# Tuning a minibinder against a VRR-NUC domain protein

The target is a VRR-NUC domain-containing protein from Eubacteriales, possibly just one domain of it. Its binding site combines hydrophobic side chains from strands and helices with exposed backbone and glycine-containing loops.

Target sequence: MRENVIERALRDAIKKQGGWCLKFVSPGTAGVPDRICLLPGGVIAFAELKAPGKHIKDGSLQEFWGKELDRMDFHWCEINTTEDAKALARYLGNLSRLRTGKEVSRRE

Starting binder, 86 residues: MSFEDYFVEEEGKELAKRFMEFVEKEGPEFLEELKKAESLEEAVEVARRLSKFIREELKGDPDFGEIYAAFAVVLAHYIWELKKNQ

A model of the two together, with the target as the first chain:
């Protein structure tokens, strides 16, 4: 319900930045992020969506995967609000533009 | 049941299919190691090595290199999920 609103906000915001927000189906098992955001220039982020005020369980699995993603140098984000979703999308969009457009015009 | 079925969107399914073709051709040993993993820690360690291998193998193609490196983590989760549901 509220998670659906956040998910739609993230998907739409990523698309507005020129990327894709892919969903993969987890058959009732927590621990891996629900979405992976892809933007040009090799910009990747894993996003775990949680409704505000909802207590997600399997927290140890989710926490484990997040830490391992960080160790692999992937962005991993817990998204609890539509504001978080928009902020993530804007950050990733800026990074994508830096890697594909601004970086070329500014440094090389 | 195949890895691409883990994704909802057709674009994700297509990327997953191409990713699996890459892994089976260039790094089939990683796929076998994932299938043999006996703990979550072990599965994740294989995913780390596969991601590193992919980033090196495709260092000239950062879009696909990073996408496939990320898909290695999703693949490890997928295989682990299959074992959990047995």
């Amino acid at each position: 319900m509220r998670e659906n609103v956040i998910e739609r906000a993230l998907r739409d915001a990523i698309k507005k930045q020129g990327g894709w927000c892919l969903k993969f189906v987890s058959p009732g098992t927590a621990g891996v992020p629900d979405r992976i955001c892809l933007l040009p220039g090799g910009v990747i982020a894993f996003a775990e969506l949680k409704a505000p005020g909802k207590h997600i369980k399997d927290g140890s699995l989710q926490e484990f995967w997040g830490k391992e993603l960080d160790r692999m140098d992937f962005h991993w984000c817990e998204i609890n609000t539509t504001e978080d979703a928009k902020a993530l999308a804007r950050y990733l969009g800026n990074l994508s533009r830096l890697r594909t457009g601004k970086e070329v015009s500014r440094r090389e | 049941m195949s890895f691409e079925d883990y994704f909802v969107e057709e674009e994700g399914k297509e990327l997953a299919k191409r990713f699996m073709e890459f892994v089976e051709k260039e790094g089939p040993e990683f796929l076998e190691e994932l299938k043999k993993a006996e703990s979550l820690e072990e599965a994740v360690e294989v995913a780390r090595r596969l991601s590193k291998f992919i980033r090196e193998e495709l260092k000239g193609d950062p879009d696909f290199g990073e996408i496939y490196a990320a898909f290695a983590v999703v693949l490890a989760h997928y295989i682990w999920e299959l074992k959990k549901n047995q």

The binder lays an N-terminal loop along target Leu22 to Val25, rests helix 1 on target Trp20, and covers much of the remaining site with helices 3 and 4. Each mutant is made from, and compared with, the best design so far, called the incumbent. All structures and outcomes here are computed predictions, not laboratory measurements.

## 1. Glu9Lys and Arg48Lys

In terms of binding, Glu9Lys with Arg48Lys is predicted to make the binder far inferior to the incumbent. Binder Glu9 touches target Leu22, hydrogen-bonds to the backbone of target Lys23 and forms a salt bridge with target Arg35. Binder Arg48, on helix 3, rests on target Met72. The mutant cannot be placed reliably. Reversing the charge beside target Arg35 is a plausible cause, but the two mutations are not separated.

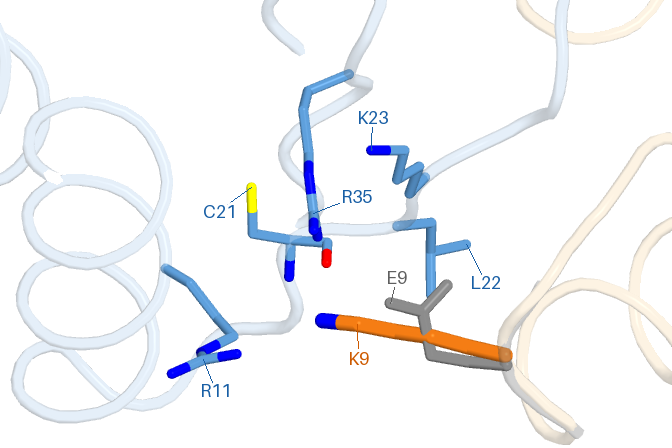
Glu9Lys overlaid on the earlier pose near target Leu22, Lys23 and Arg35, with the old side chain gray, the new one orange and target residues blue. These views use one predicted model apiece and draw its polar contacts as dashes; some don't hold up in repeat predictions, and the text doesn't count them.

## 2. Gly12Leu

Taken on its own, Gly12Leu appears to strongly disfavor binding in the model. Binder Gly12, in helix 1, only grazes target Leu22, and with leucine no dependable complex emerges. There may simply be no room for a bulky side chain.

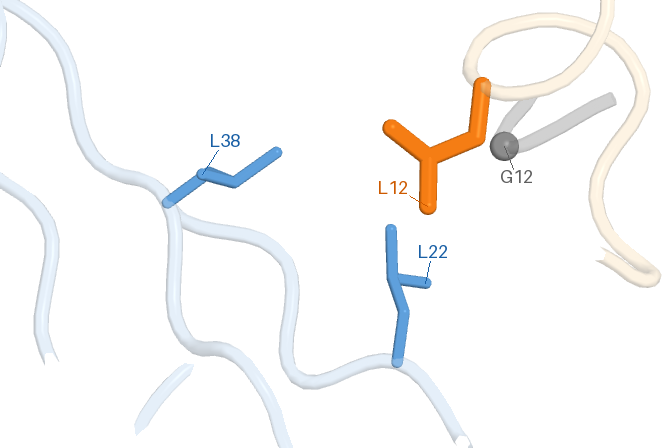
Gly12Leu beside target Leu22 and Leu38.

## 3. Asp63Leu

Asp63Leu is likely a setback for predicted binding. Binder Asp63, in helix 4, hydrogen-bonds to the backbone of target Gly41 and Gly42. Leucine keeps no lasting contact, and the binder sits differently. Its nonpolar side chain cannot make those bonds, which probably help locate the helix.

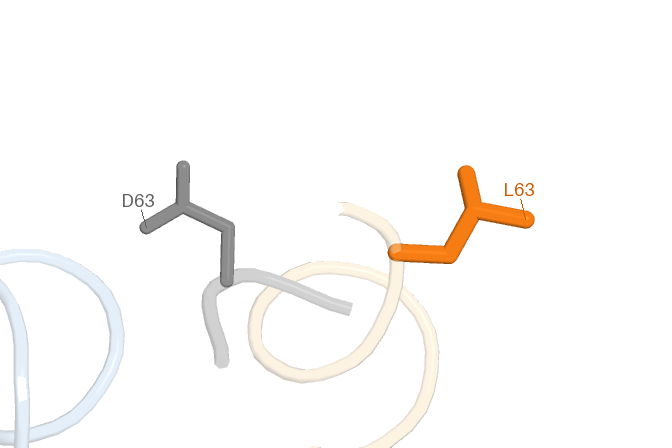
Asp63Leu, with the old binder overlaid on the new pose and no target residue near enough to draw.

## 4. His77Ala and Tyr78Phe

I'd call His77Ala with Tyr78Phe a heavy loser for predicted binding. In helix 4, binder His77 lies against target Val32 and Trp65, while binder Tyr78 has no consistent target contact. The mutant's placement is uncertain, so the contacts cannot tell us which mutation is responsible.

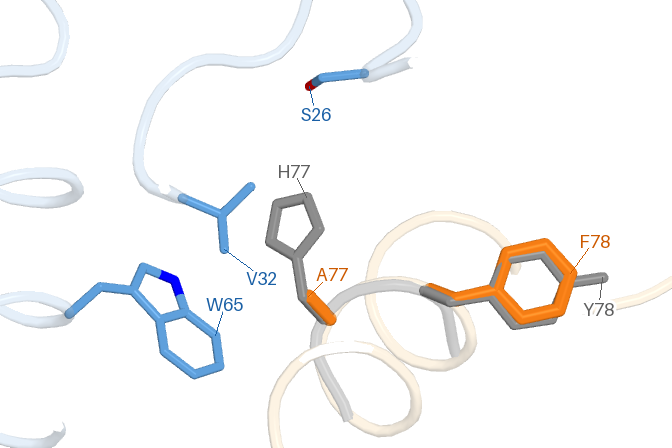
His77Ala and Tyr78Phe overlaid on the earlier pose near target Ser26, Val32 and Trp65.

## 5. Glu9Ser

With Glu9Ser, binding is expected to decrease sharply relative to the incumbent. No trustworthy pose remains. Serine is uncharged and probably too short to reproduce glutamate's contacts with target Leu22, Lys23 and Arg35. This single mutation shows that binder Glu9 matters to the prediction, though not which of its contacts matters most.

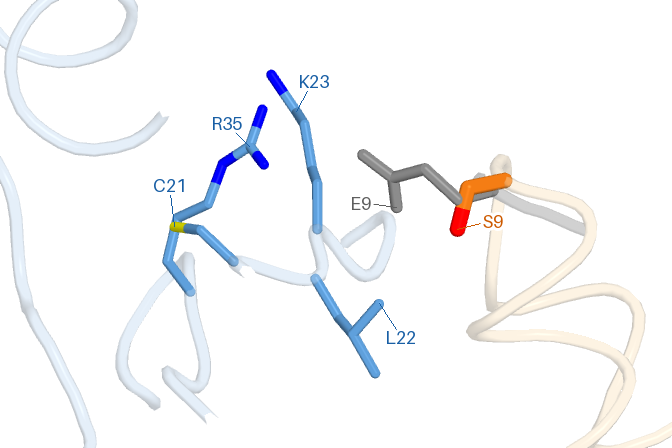
Glu9Ser overlaid on the earlier pose near target Leu22, Lys23 and Arg35.

## 6. Pro62Ile

Per the model, Pro62Ile probably enhances recognition of the target. Binder Pro62, in helix 4, only brushes target Gly42, whereas isoleucine settles against target Gly41. Farther along the helix, binder Val74 gains contact with target Phe46. Glycine leaves its backbone accessible, so a branched hydrophobic side chain may find a useful surface there. This mutant becomes the incumbent.

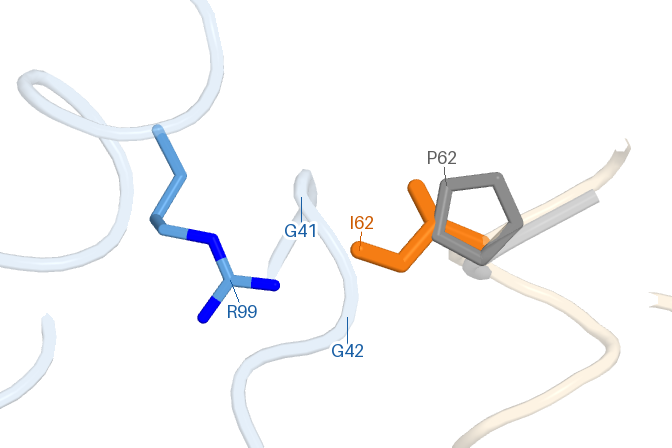
Pro62Ile beside target Gly41, Gly42 and Arg99.

## 7. Glu66Tyr

Glu66Tyr presumably makes the binder far inferior to the incumbent in modelled binding. Binder Glu66, in helix 4, touches target Gly42. Tyrosine keeps that contact and adds target Ile44, and new hydrophobic contacts appear elsewhere. However, binder Arg55 loses its hold on target Met72 and Phe74, and binder Glu9 leaves target Leu22. The ring may nudge the binder away from more valuable interactions.

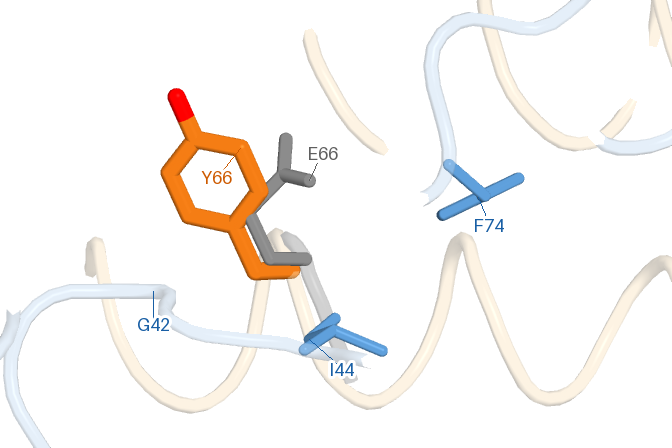
Glu66Tyr beside target Gly42, Ile44 and Phe74.

## 8. Asp63Met and Glu81His

Taken as a pair, Asp63Met and Glu81His appear to disfavor predicted binding. Methionine touches target Gly42 but gives up aspartate's hydrogen bonds, and binder Ile62 slips off target Gly41. At the far end of helix 4, histidine meets target Pro27 as glutamate does. Lost hydrogen bonds would explain both this result and Asp63Leu, although Glu81His may contribute.

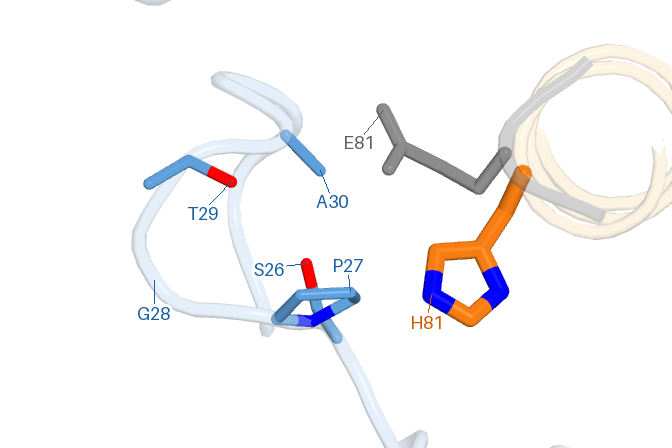
Glu81His beside the target loop from Ser26 to Ala30.

## 9. Arg55Glu

Arg55Glu is likely a major setback for computed binding. Binder Arg55, in helix 3, hydrogen-bonds to the backbone of target Met72 and lies against target Phe74. The mutant finds no convincing pose. Glutamate is shorter and cannot donate a hydrogen bond to a backbone carbonyl, which may explain the loss.

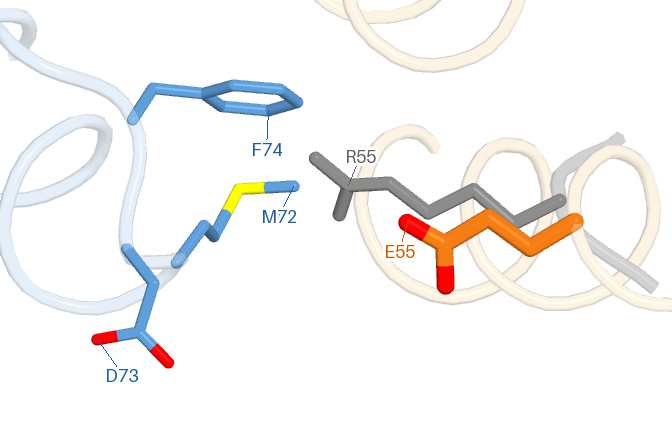
Arg55Glu beside target Met72, Asp73 and Phe74.

## 10. Leu15Phe and Ile62Glu

I'd call Leu15Phe with Ile62Glu a loser by a wide margin in predicted binding. Binder Leu15, in helix 1, contacts target Trp20, and binder Ile62 covers target Gly41. The new complex is too uncertain to interpret. Phenylalanine might crowd the tryptophan, glutamate might suit the glycine loop poorly, or both.

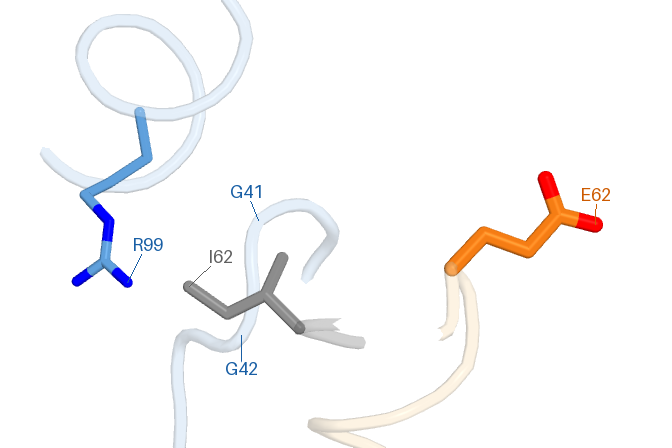
Ile62Glu overlaid on the earlier pose near target Gly41, Gly42 and Arg99.

## 11. Val44Leu and Ile62Glu

With Val44Leu and Ile62Glu, binding is expected to fall far below the incumbent's. Binder Val44, in helix 3, nestles among target Phe64, Trp65 and Glu68. In the mutant the binder shifts, leaving leucine skimming target Leu95, Leu98 and Arg99, and glutamate without a steady partner. Binder Val8 also loses its backbone hydrogen bond to target Lys23. Both mutants containing Ile62Glu fare badly, but neither isolates it.

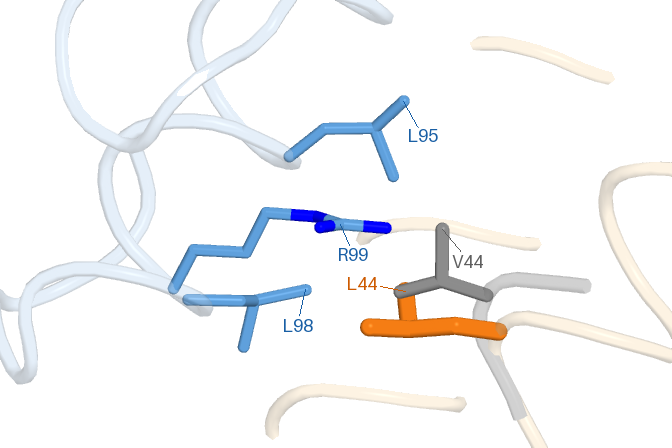
Val44Leu near target Leu95, Leu98 and Arg99, with the old binder overlaid on the new pose.

## 12. Arg55Phe

Per the model, Arg55Phe probably impairs recognition severely. An aromatic ring could in principle pair with target Phe74, yet no reliable pose results. Like glutamate, phenylalanine cannot replace arginine's hydrogen bond to target Met72, suggesting that this position needs a long hydrogen-bond donor.

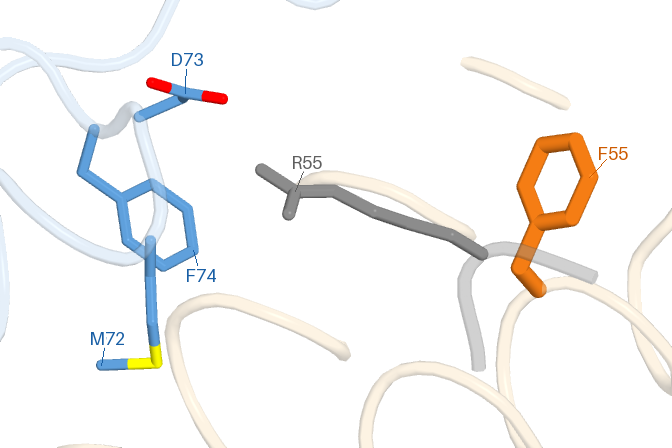
Arg55Phe beside target Met72, Asp73 and Phe74.

## 13. Glu66Ser and Ala69Phe

Glu66Ser with Ala69Phe presumably leaves the binder much inferior to the incumbent in predicted binding. Serine touches target Gly42 and Ile44, and phenylalanine presses on target Phe74, which binder Ala69 scarcely reaches. Meanwhile, binder Arg55 loses its bond to target Met72, and binder Glu9 loses its packing against target Leu22 and Lys23. As with Glu66Tyr, new packing along helix 4 seems to come at the expense of these two residues.

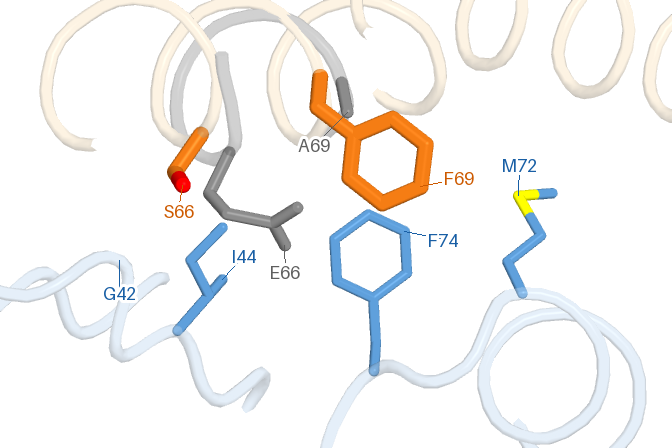
Glu66Ser and Ala69Phe beside target Gly42, Ile44, Met72 and Phe74.

## 14. Val8Glu and His77Ala

Taken together, Val8Glu and His77Ala appear to strongly favor binding in the model. In the binder's loop, Glu8 keeps valine's backbone bond and packing with target Lys23 and also reaches target Val25. Binder Ala77 still contacts target Val32 and Trp65. Binder Tyr6 gains a hydrogen bond to target Ser26, and binder Leu40 trades target Trp65 for Ala30. The salt bridge from binder Glu9 to target Arg35 disappears, so it seems dispensable here.

The smaller alanine may let the target loop approach more closely, but neither mutation can claim the credit alone. His77Ala also appears in mutant 4, which casts suspicion on Tyr78Phe there, although the backgrounds differ. Both new mutations join Pro62Ile in the incumbent.

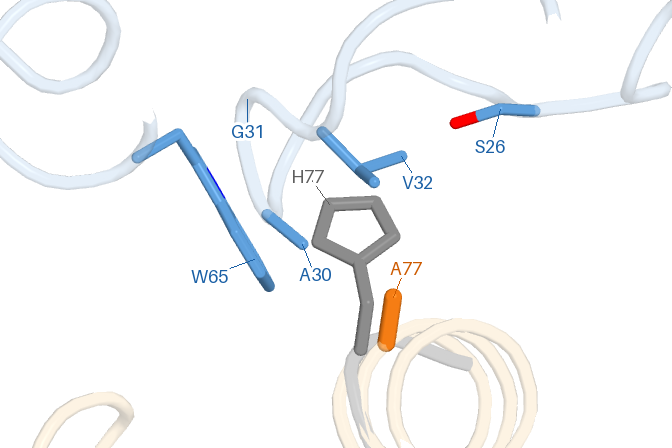
His77Ala beside target Ser26, Ala30, Val32 and Trp65.

## 15. Val74Leu and Ala77Gln

Val74Leu with Ala77Gln is likely a setback for modelled binding. Leucine keeps valine's contacts with target Phe24 and Phe46 and adds target Val32. Glutamine keeps alanine's packing and hydrogen-bonds to target Ser26 and the backbone of target Val32. Yet binder Tyr6 loses its bond to target Ser26, and binder Leu40 leaves target Ala30. The added bulk may disturb the fit around this target loop.

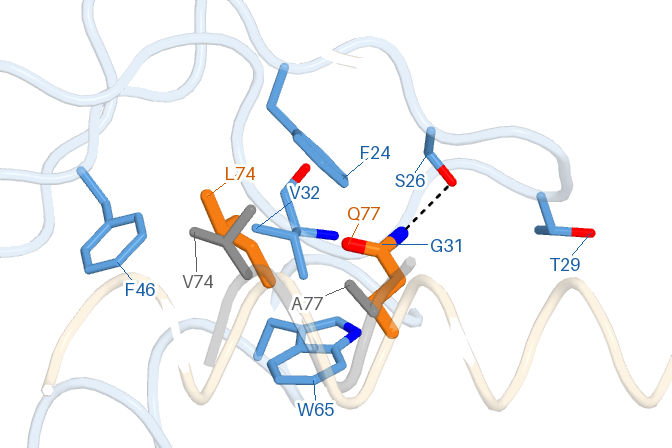
Val74Leu and Ala77Gln beside target Phe24, Ser26, Val32, Phe46 and Trp65.

## 16. Leu40Asn and Glu81Arg

I'd call Leu40Asn with Glu81Arg a big loser for predicted binding. Binder Leu40, in helix 3, contacts target Ala30 and Phe64. In the incumbent, binder Glu81 hydrogen-bonds to target Ser26 and the backbone of target Thr29 and Ala30. The mutant has no well-defined placement. Asparagine removes a hydrophobic surface and arginine replaces a hydrogen-bond acceptor with a donor, so either could be responsible.

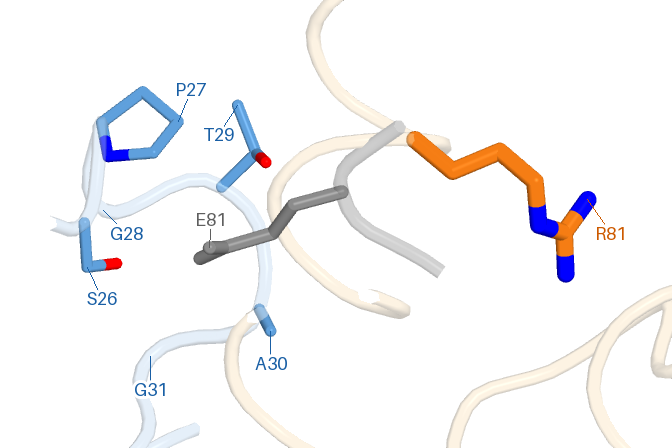
Glu81Arg overlaid on the earlier pose near the target loop from Ser26 to Gly31.

## What this target wants from a binder

The best design carries Val8Glu, Pro62Ile and His77Ala, and is predicted to bind far better than the starting one.

Final sequence: MSFEDYFEEEEGKELAKRFMEFVEKEGPEFLEELKKAESLEEAVEVARRLSKFIREELKGDIDFGEIYAAFAVVLAAYIWELKKNQ

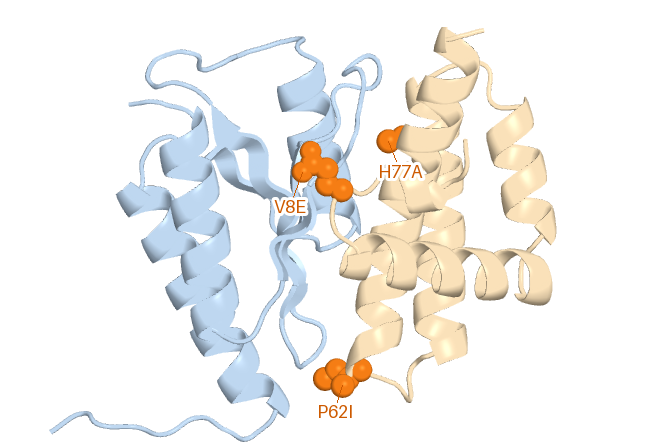
The whole final complex, with the target pale blue, the binder pale orange and side chains that differ from the start as orange spheres.

The predictions favor a hydrophobic center flanked by hydrogen bonds to the target's backbone. Binder Leu40, Val44, Ala70, Val73 and Val74 supply small to medium nonpolar side chains for target Phe24, Phe46, Phe64, Trp65 and Phe74, while binder Leu15 covers target Trp20. The binder's loop from Tyr6 to Glu9 pairs with the backbone of target Lys23 and Val25.

On the binder, the predictions favor keeping glutamate at 9, the long donor arginine at 55 and the short acceptor aspartate at 63. Glutamate at 81 also looks useful, though it is never changed alone. Hydrophobic isoleucine is preferred at 62, and small alanine at 77 does well in combination with glutamate at 8.

The predictions argue against bulk at binder positions 12 and 66, nonpolar replacements at 55 and 63 and, less certainly, enlarging 69, 74 or 77. Several mutants gain contacts and still fare worse, so judge each new contact by what it displaces elsewhere.